# Substitutions in a minibinder against a PqqD family protein

The target is a PqqD family protein, or possibly one domain of it, from a Deltaproteobacteria bacterium. Its site combines hydrophobic strand residues with an adjoining loop and several charged side chains.

Target sequence: MSKLSFFEKIKDLYYIRRTMPEVITRRERIEGEEWFVVFDEPQQKLYKFKGNAGLIWQRLDGKSSVEMIVEDLCLHGLGDRETLIKDVSRFIARAGKKGLIKAAVKKFRKEDVPDYEDLVRRPTLP

The starting binder has 63 residues and meets the site with two helices.

Starting sequence: MKEEIEAIRMKLKLKFLYRRVYELYKKMKANGSDPRDVEIMAAFLEVIEEFIEEFKKKIEKRQ

Predicted complex (target, then binder):
Amino acid sequence: MSKLSFFEKIKDLYYIRRTMPEVITRRERIEGEEWFVVFDEPQQKLYKFKGNAGLIWQRLDGKSSVEMIVEDLCLHGLGDRETLIKDVSRFIARAGKKGLIKAAVKKFRKEDVPDYEDLVRRPTLP
Amino acid sequence: MKEEIEAIRMKLKLKFLYRRVYELYKKMKANGSDPRDVEIMAAFLEVIEEFIEEFKKKIEKRQ
């Protein structure tokens, strides 16, 4: 399946990161770069996301559809639409295969998002 | 009542998570893993501790 064809299948879906206690996410500044470090405890795997991958991870909060994430990245000047579609779609496919995210046909409600998940959504910290 | 039970349950899960991350952190130090990765695991321990304390306060506040 091409990335563009896959995008058409998922563009209206909402994805949310898995959270504690199974998956831990933390923002880290390493040598002047913003990173999201993600630990999947059941699988004992550590992931590191920077650049556009980190920005995508940050936006997988159940409140933006895939298309909204692409549009938001476009508005921030992070690439042309076609390139960002491919990047976002690839990230979601890989993160889904790794079991790091889950999807719904409508956005997640506030009560469905654990309070401790707020630590990763915005620059402001707890 | 349900909120208290969920907070207690989450605190217990977080304590289990802390032990699992701590054991991995120790193994990585002993094995000479990349110092950057070791520091990342230490940062995760700090985050888990903060959440354990947060849930402890929620439990105490309702008692």
């Amino acid at each position: 399946m091409s990335k563009l064809s896959f995008f058409e299948k998922i563009k209206d879906l909402y994805y949310i990161r898995r959270t504690m206690p199974e998956v831990i996410t933390r923002r880290e500044r390493i040598e002047g770069e913003e990173w999201f470090v993600v630990f999947d405890e059941p699988q004992q795997k550590l992931y590191k996301f920077k650049g556009n991958a980190g920005l995508i991870w940050q936006r997988l909060d159940g409140k933006s559809s895939v298309e909204m994430i692409v549009e938001d990245l476009c508005l921030h000047g992070l690439g042309d639409r076609e390139t960002l579609i491919k990047d976002v779609s690839r990230f979601i496919a890989r993160a889904g295969k790794k079991g790091l995210i889950k999807a719904a046909v409508k956005k997640f409600r506030k009560e469905d998002v654990p309070d401790y998940e707020d630590l990763v959504r915005r620059p402001t910290l707890p | 009542m349900k909120e208290e039970i969920e907070a207690i349950r989450m605190k217990l899960k977080l304590k289990f998570l802390y032990r699992r991350v701590y054991e991995l952190y120790k193994k990585m130090k002993a094995n000479g893993s990349d110092p950057r990765d070791v520091e990342i695991m230490a940062a995760f321990l700090e985050v888990i501790e903060e959440f354990i304390e947060e849930f402890k306060k929620k439990i105490e506040k309702r008692q």

All structures and binding changes described here are computational predictions, not experimental observations. Each candidate is made from the parent, the best design up to that point, and compared with it.

## L17F

Binder L17, in helix 1, touches target P21, I24 and E41. With phenylalanine there, the candidate is about level by the score, and the parent stays. The ring also reaches target M20 and E22, but binder M10 loses target P21, perhaps offsetting the gain.

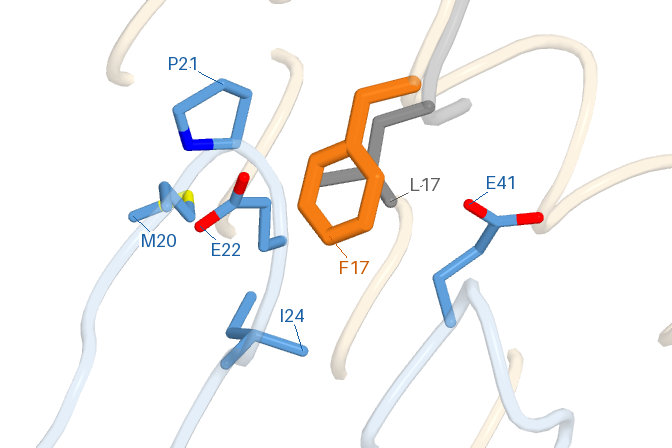
L17F is shown with the old side chain gray, the new one orange, and target M20, P21, E22, I24 and E41 blue. Each close-up shows one of several predicted models, with close polar atoms joined by dashes; the description keeps to bonds found in a majority of the models.

## I40L+M41I

In helix 2, I40 rests on target V37 and L46, and M41 on target F39. The candidate is predicted to bind worse and cannot be placed reliably. Both substitutions preserve hydrophobicity, suggesting that shape matters at one or both positions.

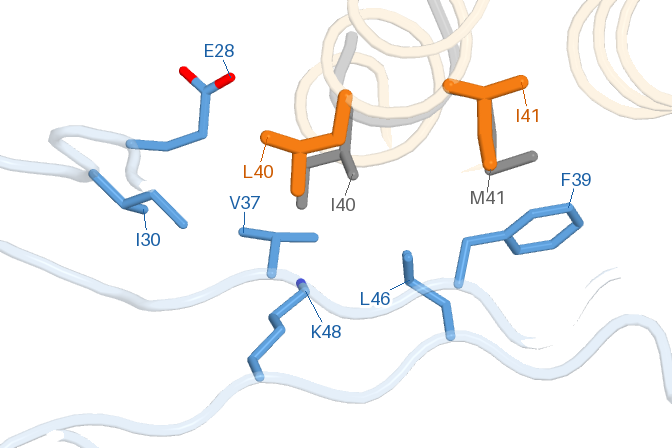
I40L+M41I is shown near target V37, F39 and L46.

## L24Q+M41L

Binder L24 and M41 approach target F39 from different helices. Replacing both gives an inferior score and an uncertain binding geometry. Poorer hydrophobic cover for F39 is plausible, although neither substitution is tested alone.

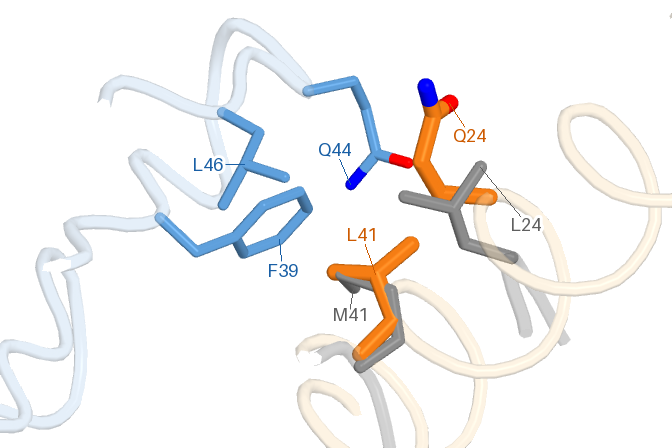
L24Q+M41L appears beside target F39, Q44 and L46.

## R20A+F55L

Binder R20 forms a salt bridge with target E41, while F55 contacts target Y116. Predicted binding is essentially unchanged, and the pair is not kept. A20 still touches E41 and L55 makes no lasting contact, so the bridge and the aromatic pairing both seem dispensable here.

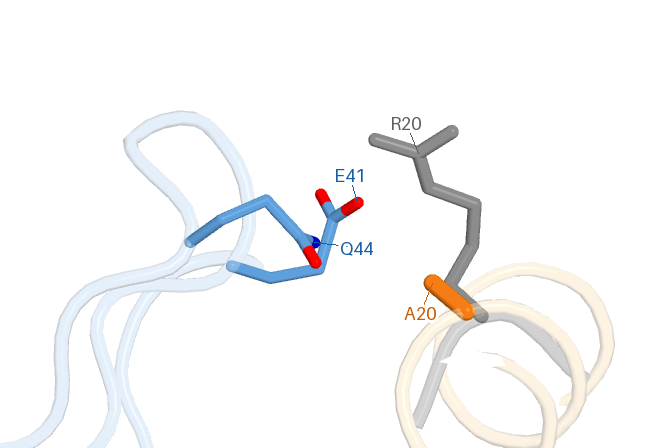
R20A is shown with target E41 and Q44.

## M41F

This substitution changes only binder M41, which lies against target F39. The candidate is far superior by the score and becomes the parent. F41 touches both F39 and target L46, and a rigid aromatic ring probably fills this patch better than flexible methionine. Elsewhere, the backbone of binder A43 gains a hydrogen bond to target R26, while binder I40 loses contact with L46.

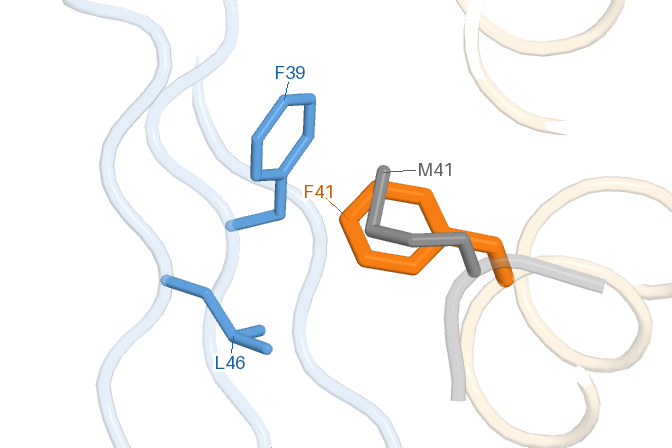
M41F appears with target F39 and L46.

## I40A

In the new parent, I40 leans on target V37. Shortening it to alanine makes predicted binding far worse, and no dependable complex emerges. The bulk of isoleucine is likely needed to seat helix 2 on the strands.

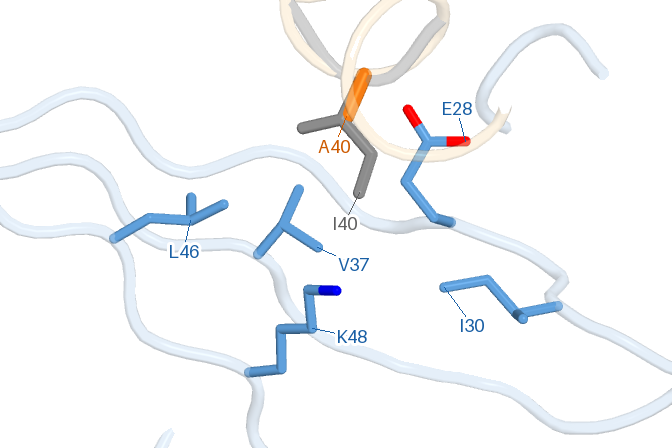
I40A is overlaid on the parent's pose near target E28, I30, V37 and L46.

## L17N+I40V

Binder L17 contacts target M20, P21, I24 and E41, and I40 contacts target V37. By the score, this candidate is far inferior. Its placement is unresolved; a polar amide at 17, a shorter side chain at 40, or both may undermine hydrophobic packing.

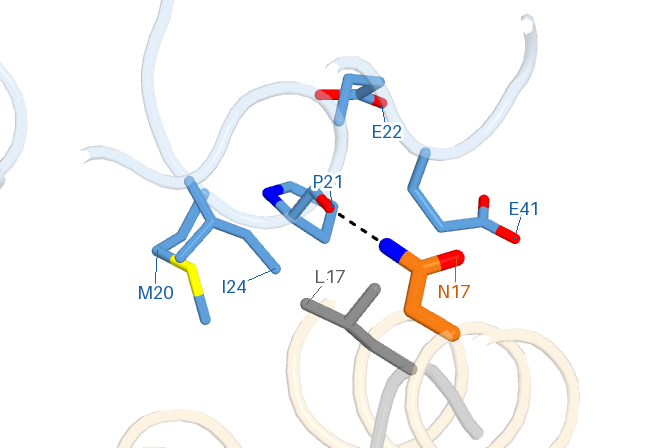
L17N is shown among target M20, P21, I24 and E41.

## L17F+V47D

Binder L17 again starts against target M20, P21, I24 and E41, while V47, in helix 2, touches target M20 and L119. The pair is predicted to bind better and is carried forward. F17 adds target E22, and D47 forms a salt bridge with target R26, which gives up its bonds to binder A43 and E46. Since L17F alone was neutral earlier, the new bridge may be responsible, but the parent has changed and V47D is not isolated.

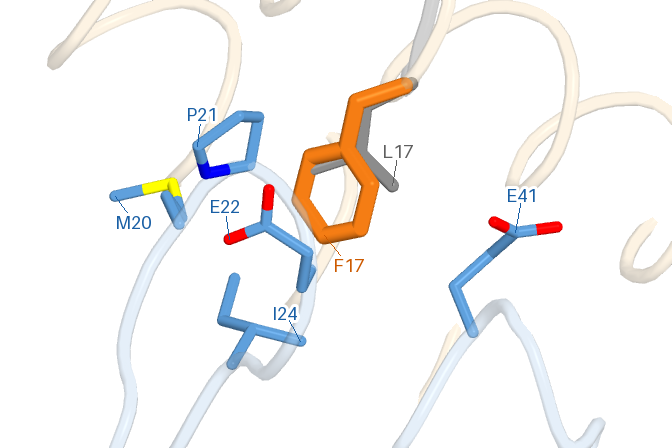
L17F appears among target M20, P21, E22, I24 and E41.

## V21M

Binder V21, in helix 1, touches target F39. Methionine proves inferior by the score, even though it keeps F39 and reaches target E41. Binder L14 loses target P21, so the longer side chain may disturb the seating of the helix.

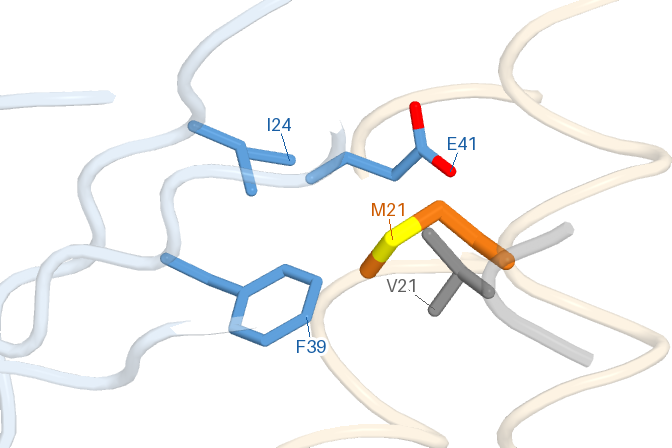
V21M is shown near target I24, F39 and E41.

## K13V+K58H

Binder K13 lies against target P21, and K58 pairs with target D115. Predicted binding worsens. V13 retains P21, whereas H58 only grazes D115. Removing positive charge near target E22 and D115 could be the cause, but the two effects cannot be separated.

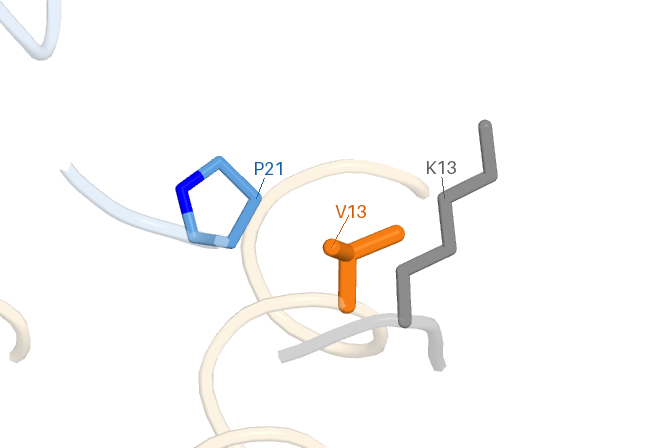
K13V appears beside target P21.

## D37N

Binder D37, in helix 2, makes a salt bridge with target K48. The amide is comparable by the score and is not adopted. N37 hydrogen-bonds to the same lysine, which suggests that a neutral polar partner suffices.

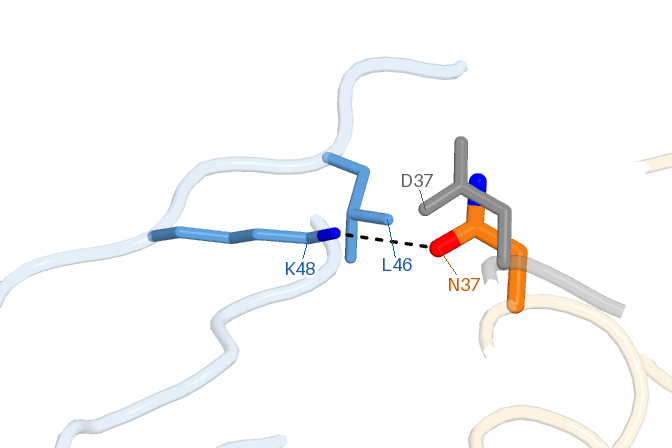
D37N is shown with target L46 and K48.

## R20Q+D47S

Binder R20 and D47 form salt bridges with target E41 and R26, respectively. The candidate is predicted to bind far worse. Q20 hydrogen-bonds to target E41 and Q44, and S47 to R26, but the binder shifts and its I40 leaves target V37. Given the earlier tolerance of R20A, losing the charge at 47 is the likelier cause, though this remains an inference.

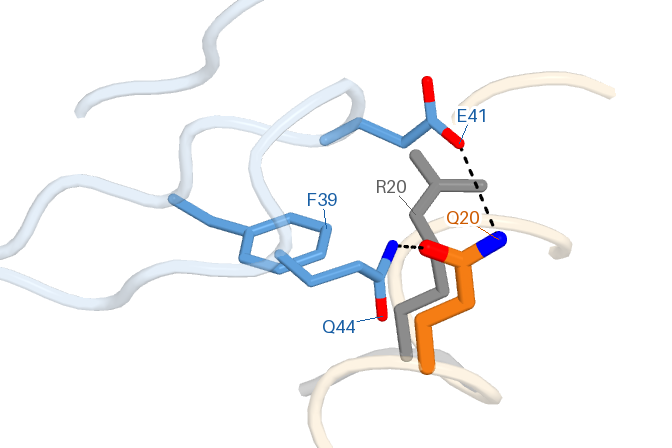
R20Q is shown near target F39, E41 and Q44, with the parent overlaid on the new pose.

## R36Q

Binder R36, in helix 2, has no persistent target partner in this parent. Glutamine leaves predicted binding about the same, so the parent stands. Q36 touches target I30, apparently to little effect.

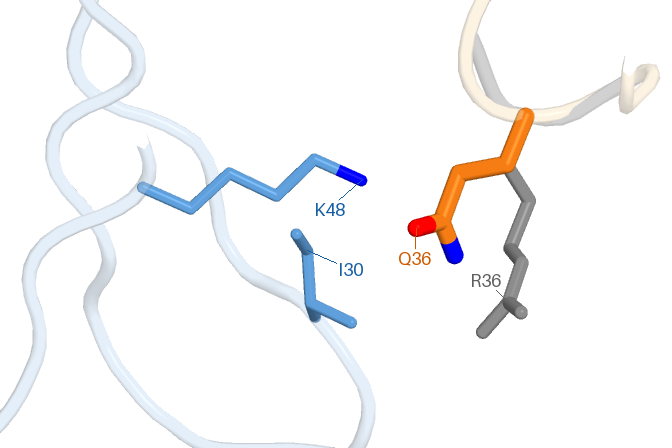
R36Q appears near target I30 and K48.

## E60A

Binder E60 sits near the end of helix 2, clear of the target. The candidate roughly ties by the score and is not retained. Alanine makes no stable contact either, consistent with a position outside the interface.

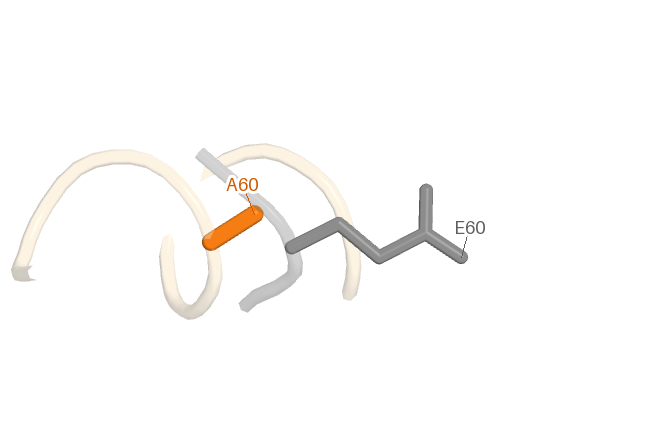
E60A is shown with no target residue close enough to draw.

## F17A+L24K

Binder F17 spans target M20, P21, E22, I24 and E41, while L24 touches target F39. This pair is inferior by the score. A17 keeps only E41, K24 still meets F39, and binder K13 gains a salt bridge to target E22. Lost packing against the loop probably contributes, although a charge beside F39 may also be costly.

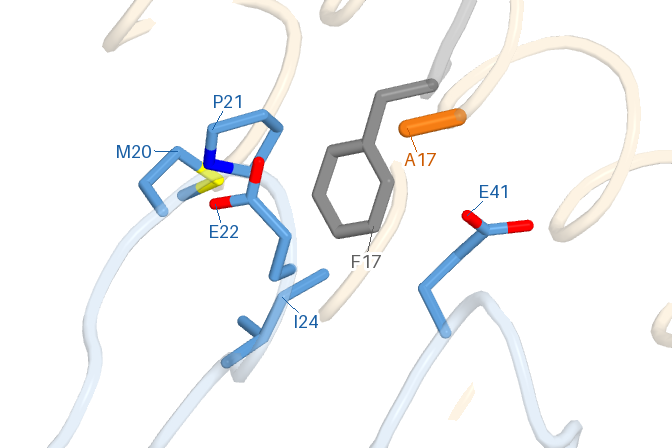
F17A appears with target M20, P21, E22, I24 and E41.

## A43G+F51E

In helix 2, A43 touches target R26, and F51 touches target M20, D115 and Y116. The candidate is predicted to bind better and replaces the parent. The G43 backbone hydrogen-bonds to R26, E51 keeps only M20, and binder K58 loses its bridge to D115. Glycine may let R26 approach the backbone, but the contacts do not clearly explain the gain or assign it to either substitution.

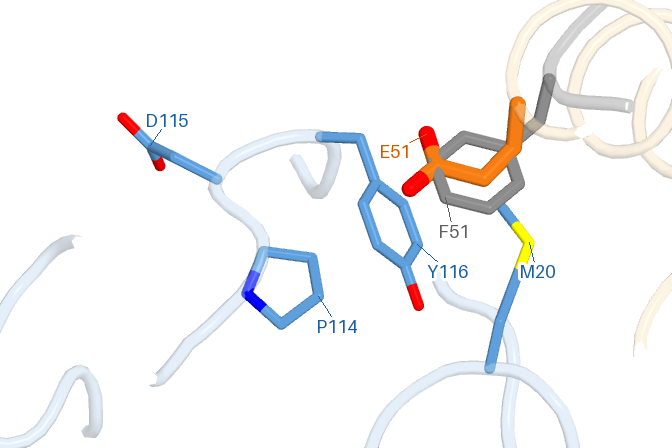
F51E is shown with target M20, P114, D115 and Y116.

## F41S+G43Q

Binder F41 covers target F39 and L46, and G43 bonds through its backbone to target R26. The result is far inferior by the score. Q43 still hydrogen-bonds to R26, but S41 disengages, the binder moves, and its F44 loses L46. Removal of the ring is the likely main cause, in keeping with M41F, although glutamine may contribute.

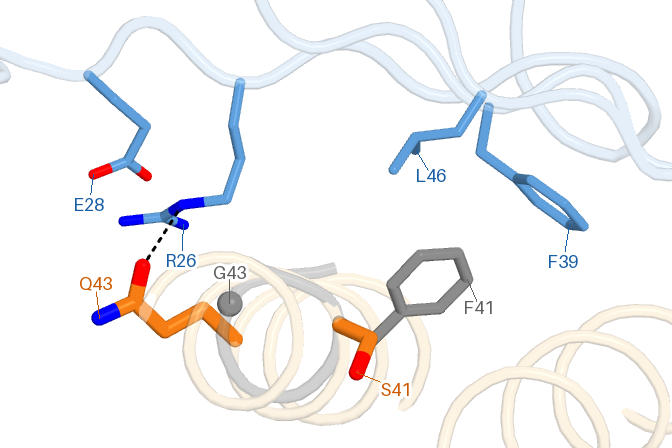
F41S+G43Q appears with target R26, E28, F39 and L46.

## The final design and what the target favors

The best design is the A43G+F51E candidate, which carries L17F+M41F+A43G+V47D+F51E in all. It is predicted to bind far better than the start, and its interface is modelled with confidence.

Final sequence: MKEEIEAIRMKLKLKFFYRRVYELYKKMKANGSDPRDVEIFAGFLEDIEEEIEEFKKKIEKRQ

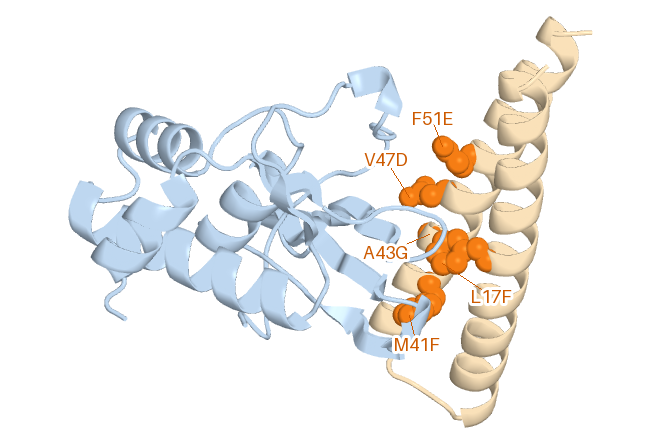
The final complex has the target pale blue, the binder pale orange, and side chains that differ from the start as orange spheres.

The predictions favor a hydrophobic face on helix 2 against the target's strands. The clearest preferences are phenylalanine at binder position 41, over target F39 and L46, and isoleucine at 40, against target V37. Binder F44 and I48 extend this face toward target I24, though neither is varied. On helix 1, leucine or phenylalanine at 17 suits the target loop around P21.

Beside this face, the predictions favor an acidic residue at binder position 47 for target R26, and glycine at 43 together with glutamate at 51, all on evidence from paired substitutions. Position 37 accepts aspartate or asparagine opposite target K48, and positions 20, 36, 55 and 60 each tolerate a replacement.

The predictions disfavor alanine at binder position 40 and methionine at 21. With less certainty, they also argue against small or polar residues at 17 and 41, polar or charged residues at 24, serine at 47, and replacing binder K13 and K58 together.